# Fitting a minibinder to a Fibrobacter phosphoglycolate phosphatase

A cysteine sits just after a proline at the start of a helix in phosphoglycolate phosphatase from an unclassified Fibrobacter. That residue and the helices and loops around it made up the target site for a 69-residue, three-helix minibinder.

Target sequence: MPNALIFDLDGTLWDTVAPLTLIWNQVFERNNTGKVISEDDLRNVMGKNLQEIGRIYFPDMAEERRADIFSQCAVAHCAYLKEHGAPLFFEKSFMEQLAAKYELFIVSNCPCGYIEAFLESQNLQKCFKDYEMSGRTGKSKGENIKAVMERNGCQNSVYIGDTVGDETAARAAGIPFIHAAYGFGTAENPDAVIQNLNELPEILEKIF

Starting binder: MAWFDNLTPAEREVLEAQMAQLQRIMDENGLDDDDELLEFFREQGMGGEKAFPVMLFRAYRRYLRRRGR

Predicted structure:
Amino acid sequence: MPNALIFDLDGTLWDTVAPLTLIWNQVFERNNTGKVISEDDLRNVMGKNLQEIGRIYFPDMAEERRADIFSQCAVAHCAYLKEHGAPLFFEKSFMEQLAAKYELFIVSNCPCGYIEAFLESQNLQKCFKDYEMSGRTGKSKGENIKAVMERNGCQNSVYIGDTVGDETAARAAGIPFIHAAYGFGTAENPDAVIQNLNELPEILEKIF
Amino acid sequence: MAWFDNLTPAEREVLEAQMAQLQRIMDENGLDDDDELLEFFREQGMGGEKAFPVMLFRAYRRYLRRRGR
């Protein structure tokens, strides 16, 4: 049984800050919010849920209107990335090499169809054996990690992600957490830290 | 709900796929209404402020009813 690598998506495999900033500003404008955010503004809220972000960006706006605006963002964001993609944190040949040695998976808190959009836009379907998302299951990231591991018969797995939320999910699933320090967030007590994905092979020899 | 009428084809495809999946979650788990779906999400740690998918689902179902669907 090959060892399994389970990745988060945004901030771990691809950098969505620029496309997200573009799309959120377009939605904010068509809703006459008067709000324009920078990429740094977005980075400062990455890892928070959309309701928290709404309170930060629109503290005086009614909750129903904030929910409506961010629902628009979610739909527009997914459609944009399906069509245009986002910058990868890796060369495709590296991921192909990794897939030859390990079983690769994606588990993310994202809308249904989002991971498929990533795989299609980047032509990476052959590299990843399986995936799961909260938008398909309605379940937590940790539960989705467990589900992917169980249905694929995974014996030894690690989770690679960029936020405390990823660390929490790995802990709930009972597997080691590798923190992608190049991403959007922080971690408290990761089992390892990488500054780029190319560091994975060496670190994995120590973990496995 | 004017923005549901003004979706691009790509946005509509995304929305409709997501809404169909939420309906499947309801059907597979025996959930009869949006309140039960919200509680299902809450039990998974996806409730409260993380329940935007349910709020979008409710808005979309209301939009469809207005249009006779």

Every structure and binding outcome here was computed, and none was measured. Each round mutated the reference, meaning the best design so far, and was judged against it.

## Round 1: F52Q

F52Q, in binder helix 3, was predicted to improve binding and became the reference. The phenylalanine had rested against target L50, A67 and F70, whereas glutamine hydrogen-bonded to target S71. This patch may reward a side chain with a polar group.

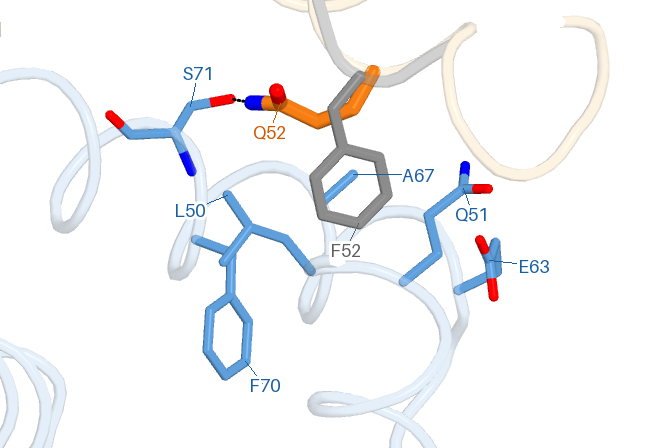
F52Q, with the old side chain in gray, the new one in orange and target residues, including L50, A67, F70 and S71, in blue. Dashes in these pictures mark polar contacts in a single prediction; the description keeps to bonds found in a majority of the models.

## Round 2: Q18L, R24W and E49Y

Together, Q18L, R24W and E49Y ranked lower and were dropped. In helix 1, L18 lost glutamine's faint contacts with target V75, P111 and C112, while W24 grazed target R136. In helix 3, the previously unengaged position 49 now met target N49 and Q51. No single mutation could be blamed.

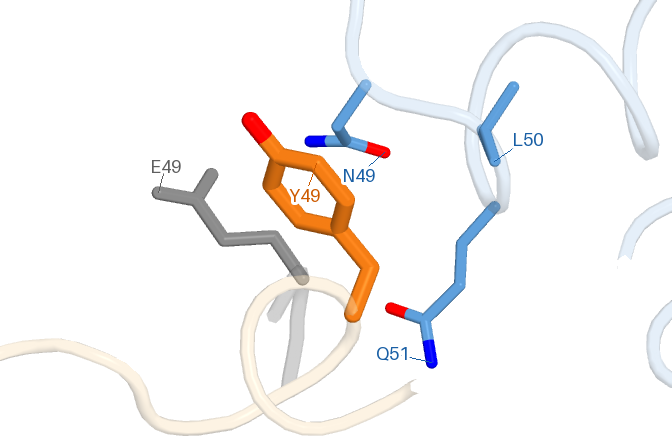
E49Y beside target N49, L50 and Q51.

## Round 3: W3H

W3H, in the binder's N-terminal loop, was predicted to impair binding. Histidine kept the hydrogen bond to target D68 but no longer covered target S71, Q72 and V75. The pose shifted, and binder Q52 lost its bond to S71. The smaller ring probably could not span this helix surface.

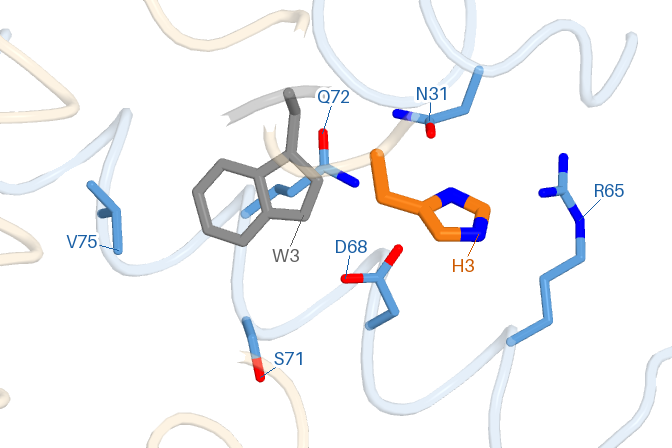
W3H with target D68, S71, Q72 and V75.

## Round 4: L56K

The helix 3 mutation L56K was predicted to be neutral, so the reference stood. Lysine lay against target S71 as leucine had, its hydrocarbon stem perhaps serving as a substitute. Binder W3 lost its hydrogen bond to target D68, while binder F41 and M46 gained contacts with target G138 and S140.

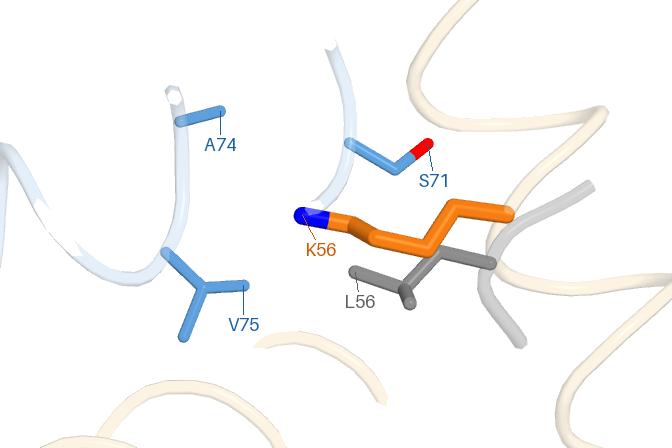
L56K near target S71, A74 and V75.

## Round 5: E13Y

E13Y, in helix 1, underperformed in silico. Glutamate had formed a salt bridge with target K82. Tyrosine still touched that lysine, but contact alone apparently could not replace the attraction between opposite charges.

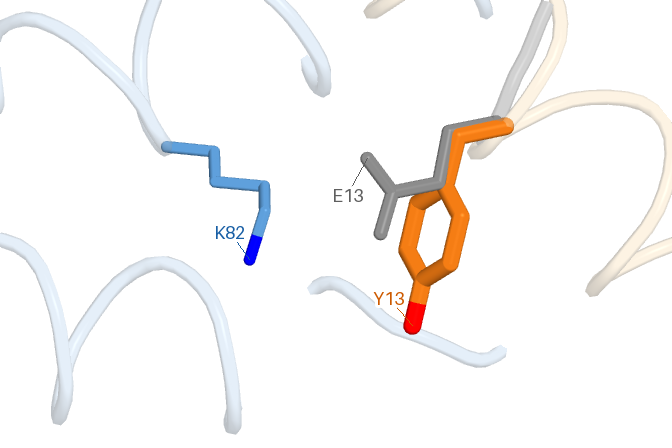
E13Y next to target K82.

## Round 6: V14L, M46R and E49F

The combination of V14L, M46R and E49F ranked far lower. In the reference, V14 had sat against target V75, C78 and A79, M46 had skimmed target G138 and K139, and E49 had lacked a consistent partner. The variant could not be placed reliably on the target, so there were no new contacts to explain the drop.

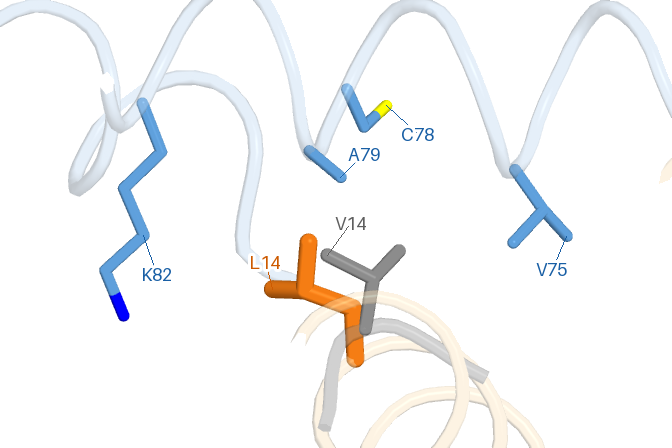
V14L with target V75, C78, A79 and K82.

## Round 7: V14M

With V14M, the design was predicted to bind far better, and it became the reference. Methionine gave up target V75, kept C78 and A79, and extended to K82 and G113. Its long, flexible side chain seemed suited to bridging two target helices. Further along helix 1, binder Q18 and L22 settled against target C112, and binder Q21 gained a hydrogen bond to target E116.

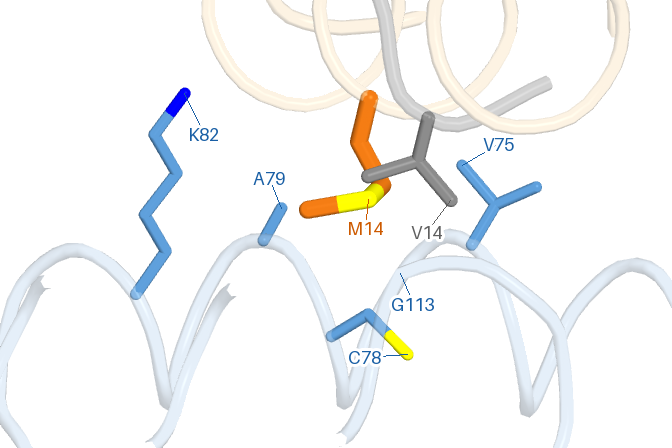
V14M among target V75, C78, A79, K82 and G113.

## Round 8: Q52Y

Q52Y ranked about level with the reference and was not kept. Glutamine had touched target A67 and hydrogen-bonded to S71. Tyrosine spread across target L50, Q51, A67 and F70 and hydrogen-bonded to E63 and R66. Losses in helix 1 may have offset this broader fit: binder M14, Q18 and Q21 gave up interactions with target K82, C112 and E116, respectively.

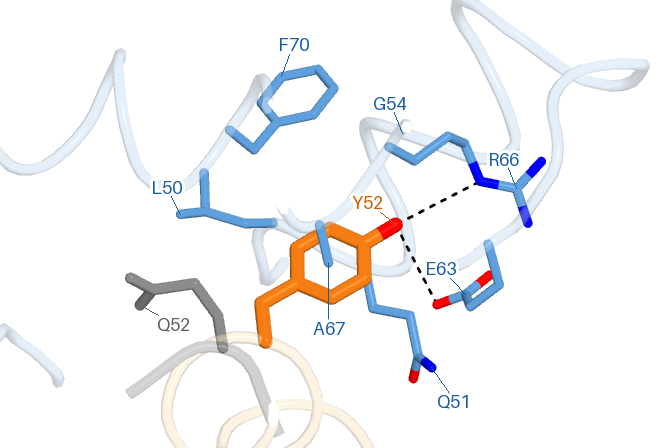
Q52Y with target L50, Q51, E63, R66, A67 and F70.

## Round 9: Q21A

Q21A was predicted to be strongly deleterious. Alanine still touched target C112 but could neither reach R136 nor hydrogen-bond to E116. The pose shifted, separating binder M14 from target A79 and binder L15 from target V75. Although other contacts formed, this loosening along helix 1 may have mattered as much as the missing amide.

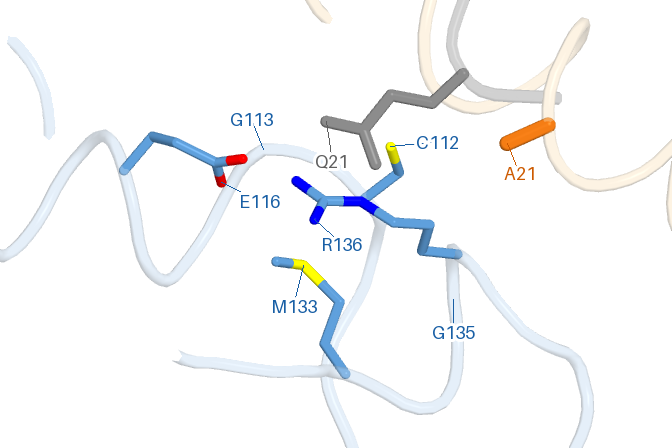
Q21A near target C112, E116 and R136.

## Round 10: W3L, I25D and Q44W

A variant carrying W3L, I25D and Q44W ranked far lower. It had no trustworthy pose, leaving the cause open. The mutations removed the ring that covered target S71, Q72 and V75, put a charge where isoleucine had leaned on target R136, and added bulk where glutamine had met target G138 and K139.

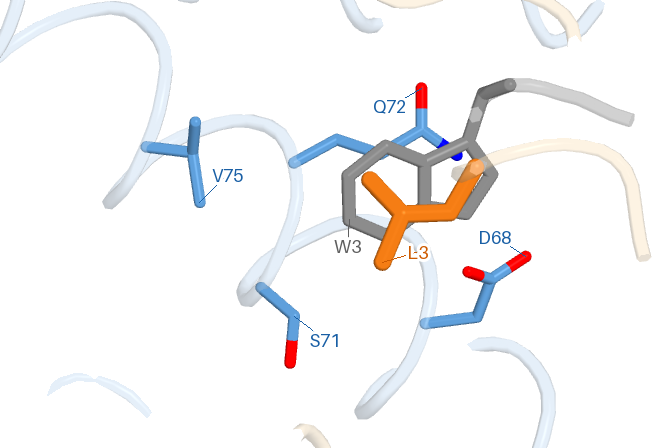
W3L with target D68, S71, Q72 and V75.

## Round 11: Q21A, M46L and Q52Y

Combined, Q21A, M46L and Q52Y outperformed the reference in silico, and all three were carried forward. A21 retained only target C112, position 46 moved from target G138 to K139, and Y52 again covered the patch around target F70, hydrogen-bonding to E63. The pose shifted, bringing binder E11, Q18 and F40 onto target A79, P111 and G138, respectively.

Alone, Q21A had ranked far lower and Q52Y had been neutral, while M46L was never tried separately. The mutations may have suited the new pose as a set, and none could take individual credit.

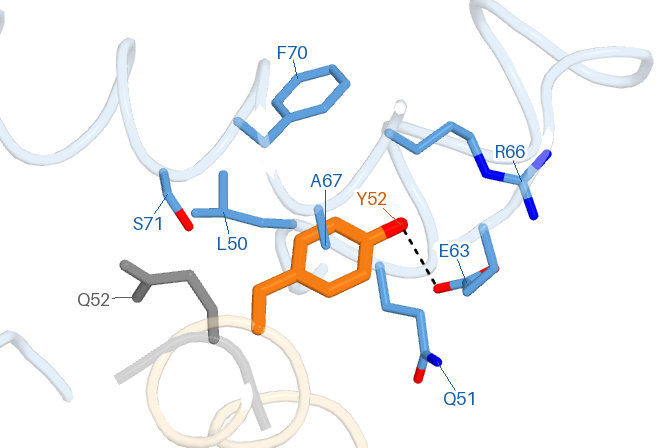
Q52Y with target L50, Q51, E63, R66, A67, F70 and S71.

## Round 12: A21R, F40L and L46R

A21R, F40L and L46R were together predicted to impair binding severely. R21 traded target C112 for a salt bridge with E116, and L40 lost phenylalanine's contact with target G138. R46 left target K139 and hydrogen-bonded to the backbone of R136 and T137, bringing its charge close to that of R136. Repulsion and lost packing may have outweighed the new polar bonds.

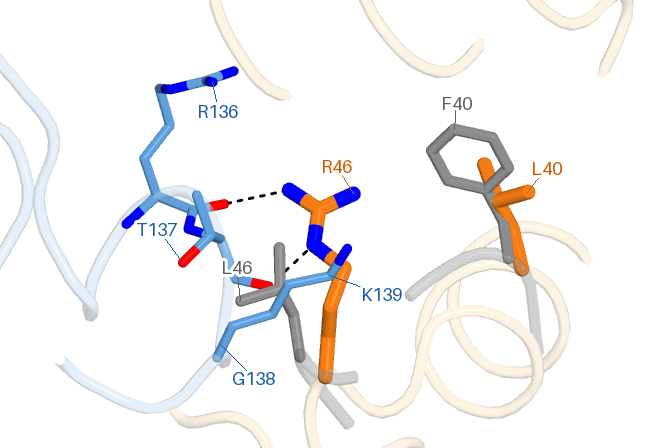
L46R and F40L near target R136, T137, G138 and K139, with the old binder laid onto the new pose.

## Round 13: E49A

With E49A, the design was predicted to bind far worse. Though unengaged in earlier rounds, E49 in this reference lay against target N109 and hydrogen-bonded to it. Alanine touched target N49 instead, and binder K50 lost target S134. Removing a polar anchor was the likely cause.

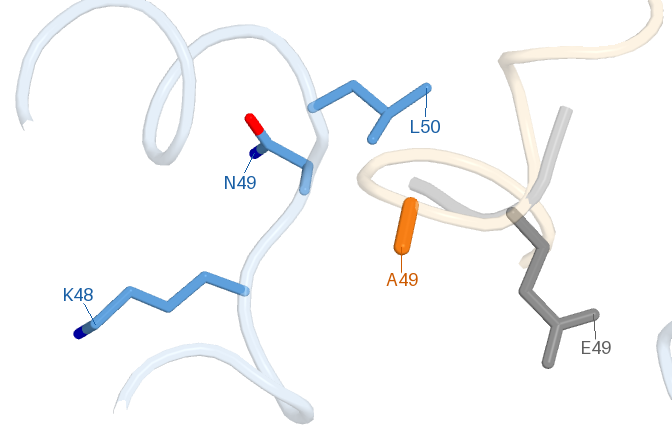
E49A near target K48, N49 and L50, with the old binder laid onto the new pose.

## Round 14: F40Y

F40Y, in helix 2, left predicted binding about the same and was not adopted. Phenylalanine had rested on target G138, whereas tyrosine only brushed T137, G138 and K139. The added hydroxyl appeared to offer nothing, and the looser fit to cost little.

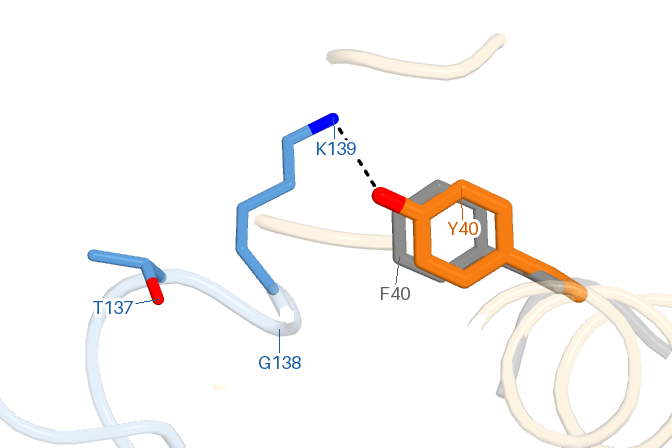
F40Y beside target T137, G138 and K139.

## Round 15: W3Y

W3Y underperformed by a wide margin in silico. Tyrosine held on to target Q72 but lost S71, V75 and the hydrogen bond to D68. As with histidine, a single aromatic ring seemed unable to match tryptophan's combination of a broad face and a well-placed hydrogen-bond donor.

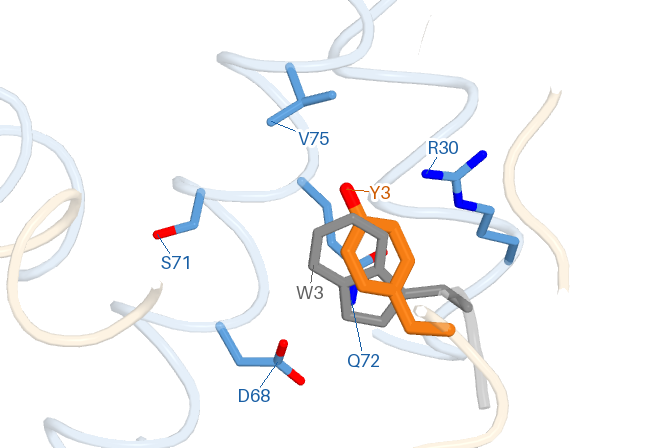
W3Y with target D68, S71, Q72 and V75.

## Round 16: F40Y, E49Q and K50M

The set of F40Y, E49Q and K50M was predicted to be neutral, leaving the reference in place. Y40 again made only glancing contact around target G138, and M50 lost lysine's contact with target S134. Q49 kept the hydrogen bond to target N109 and added one to S134. Read alongside E49A, this suggested that hydrogen bonding mattered more than charge at position 49, though the accompanying mutations blurred the comparison.

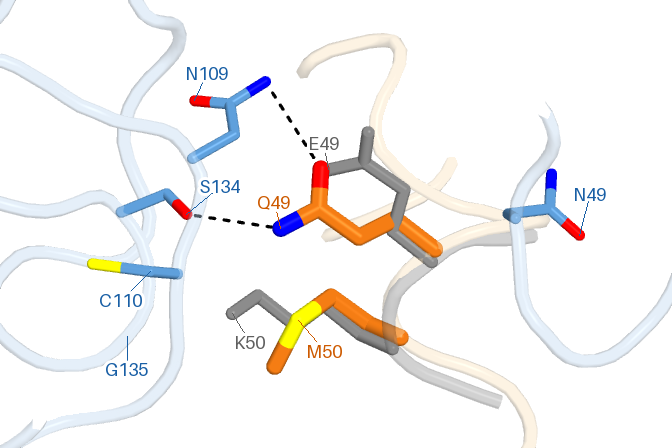
E49Q and K50M near target N49, N109 and S134.

## The final design

The best design overall came from round 11. It differed from the start by V14M, Q21A, M46L and F52Y, ranked far higher, and had a confidently predicted interface.

Final binder: MAWFDNLTPAEREMLEAQMAALQRIMDENGLDDDDELLEFFREQGLGGEKAYPVMLFRAYRRYLRRRGR

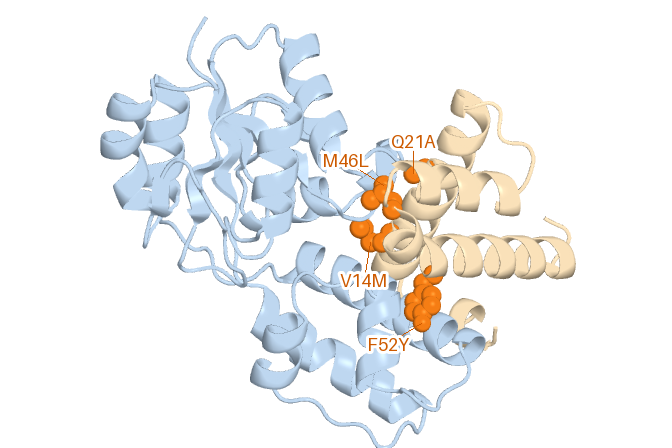
The final complex, with the target in pale blue, the binder in pale orange and side chains that differ from the start as orange spheres.

## What this target wants from a binder

Along the target helix running through D68 to K82, the predictions favored tryptophan at binder position 3, glutamate at 13 to pair with target K82, and methionine at 14 to reach from target C78 and A79 across to G113. Each preference was supported by a single-mutation comparison.

On helix 3, they favored a hydrogen-bonding side chain at 49, facing target N109, and one with a polar tip at 52, either glutamine or tyrosine. Position 21 depended on context, with alanine preferred over glutamine only alongside binder L46 and Y52. Position 40 tolerated tyrosine, and 56 tolerated lysine.

The predictions argued against smaller rings at 3, losing the salt bridge at 13 and trimming 49 to alanine. Arginine at 46, near the target's positive R136 and K139, also looked risky, although it appeared only in combination with other mutations.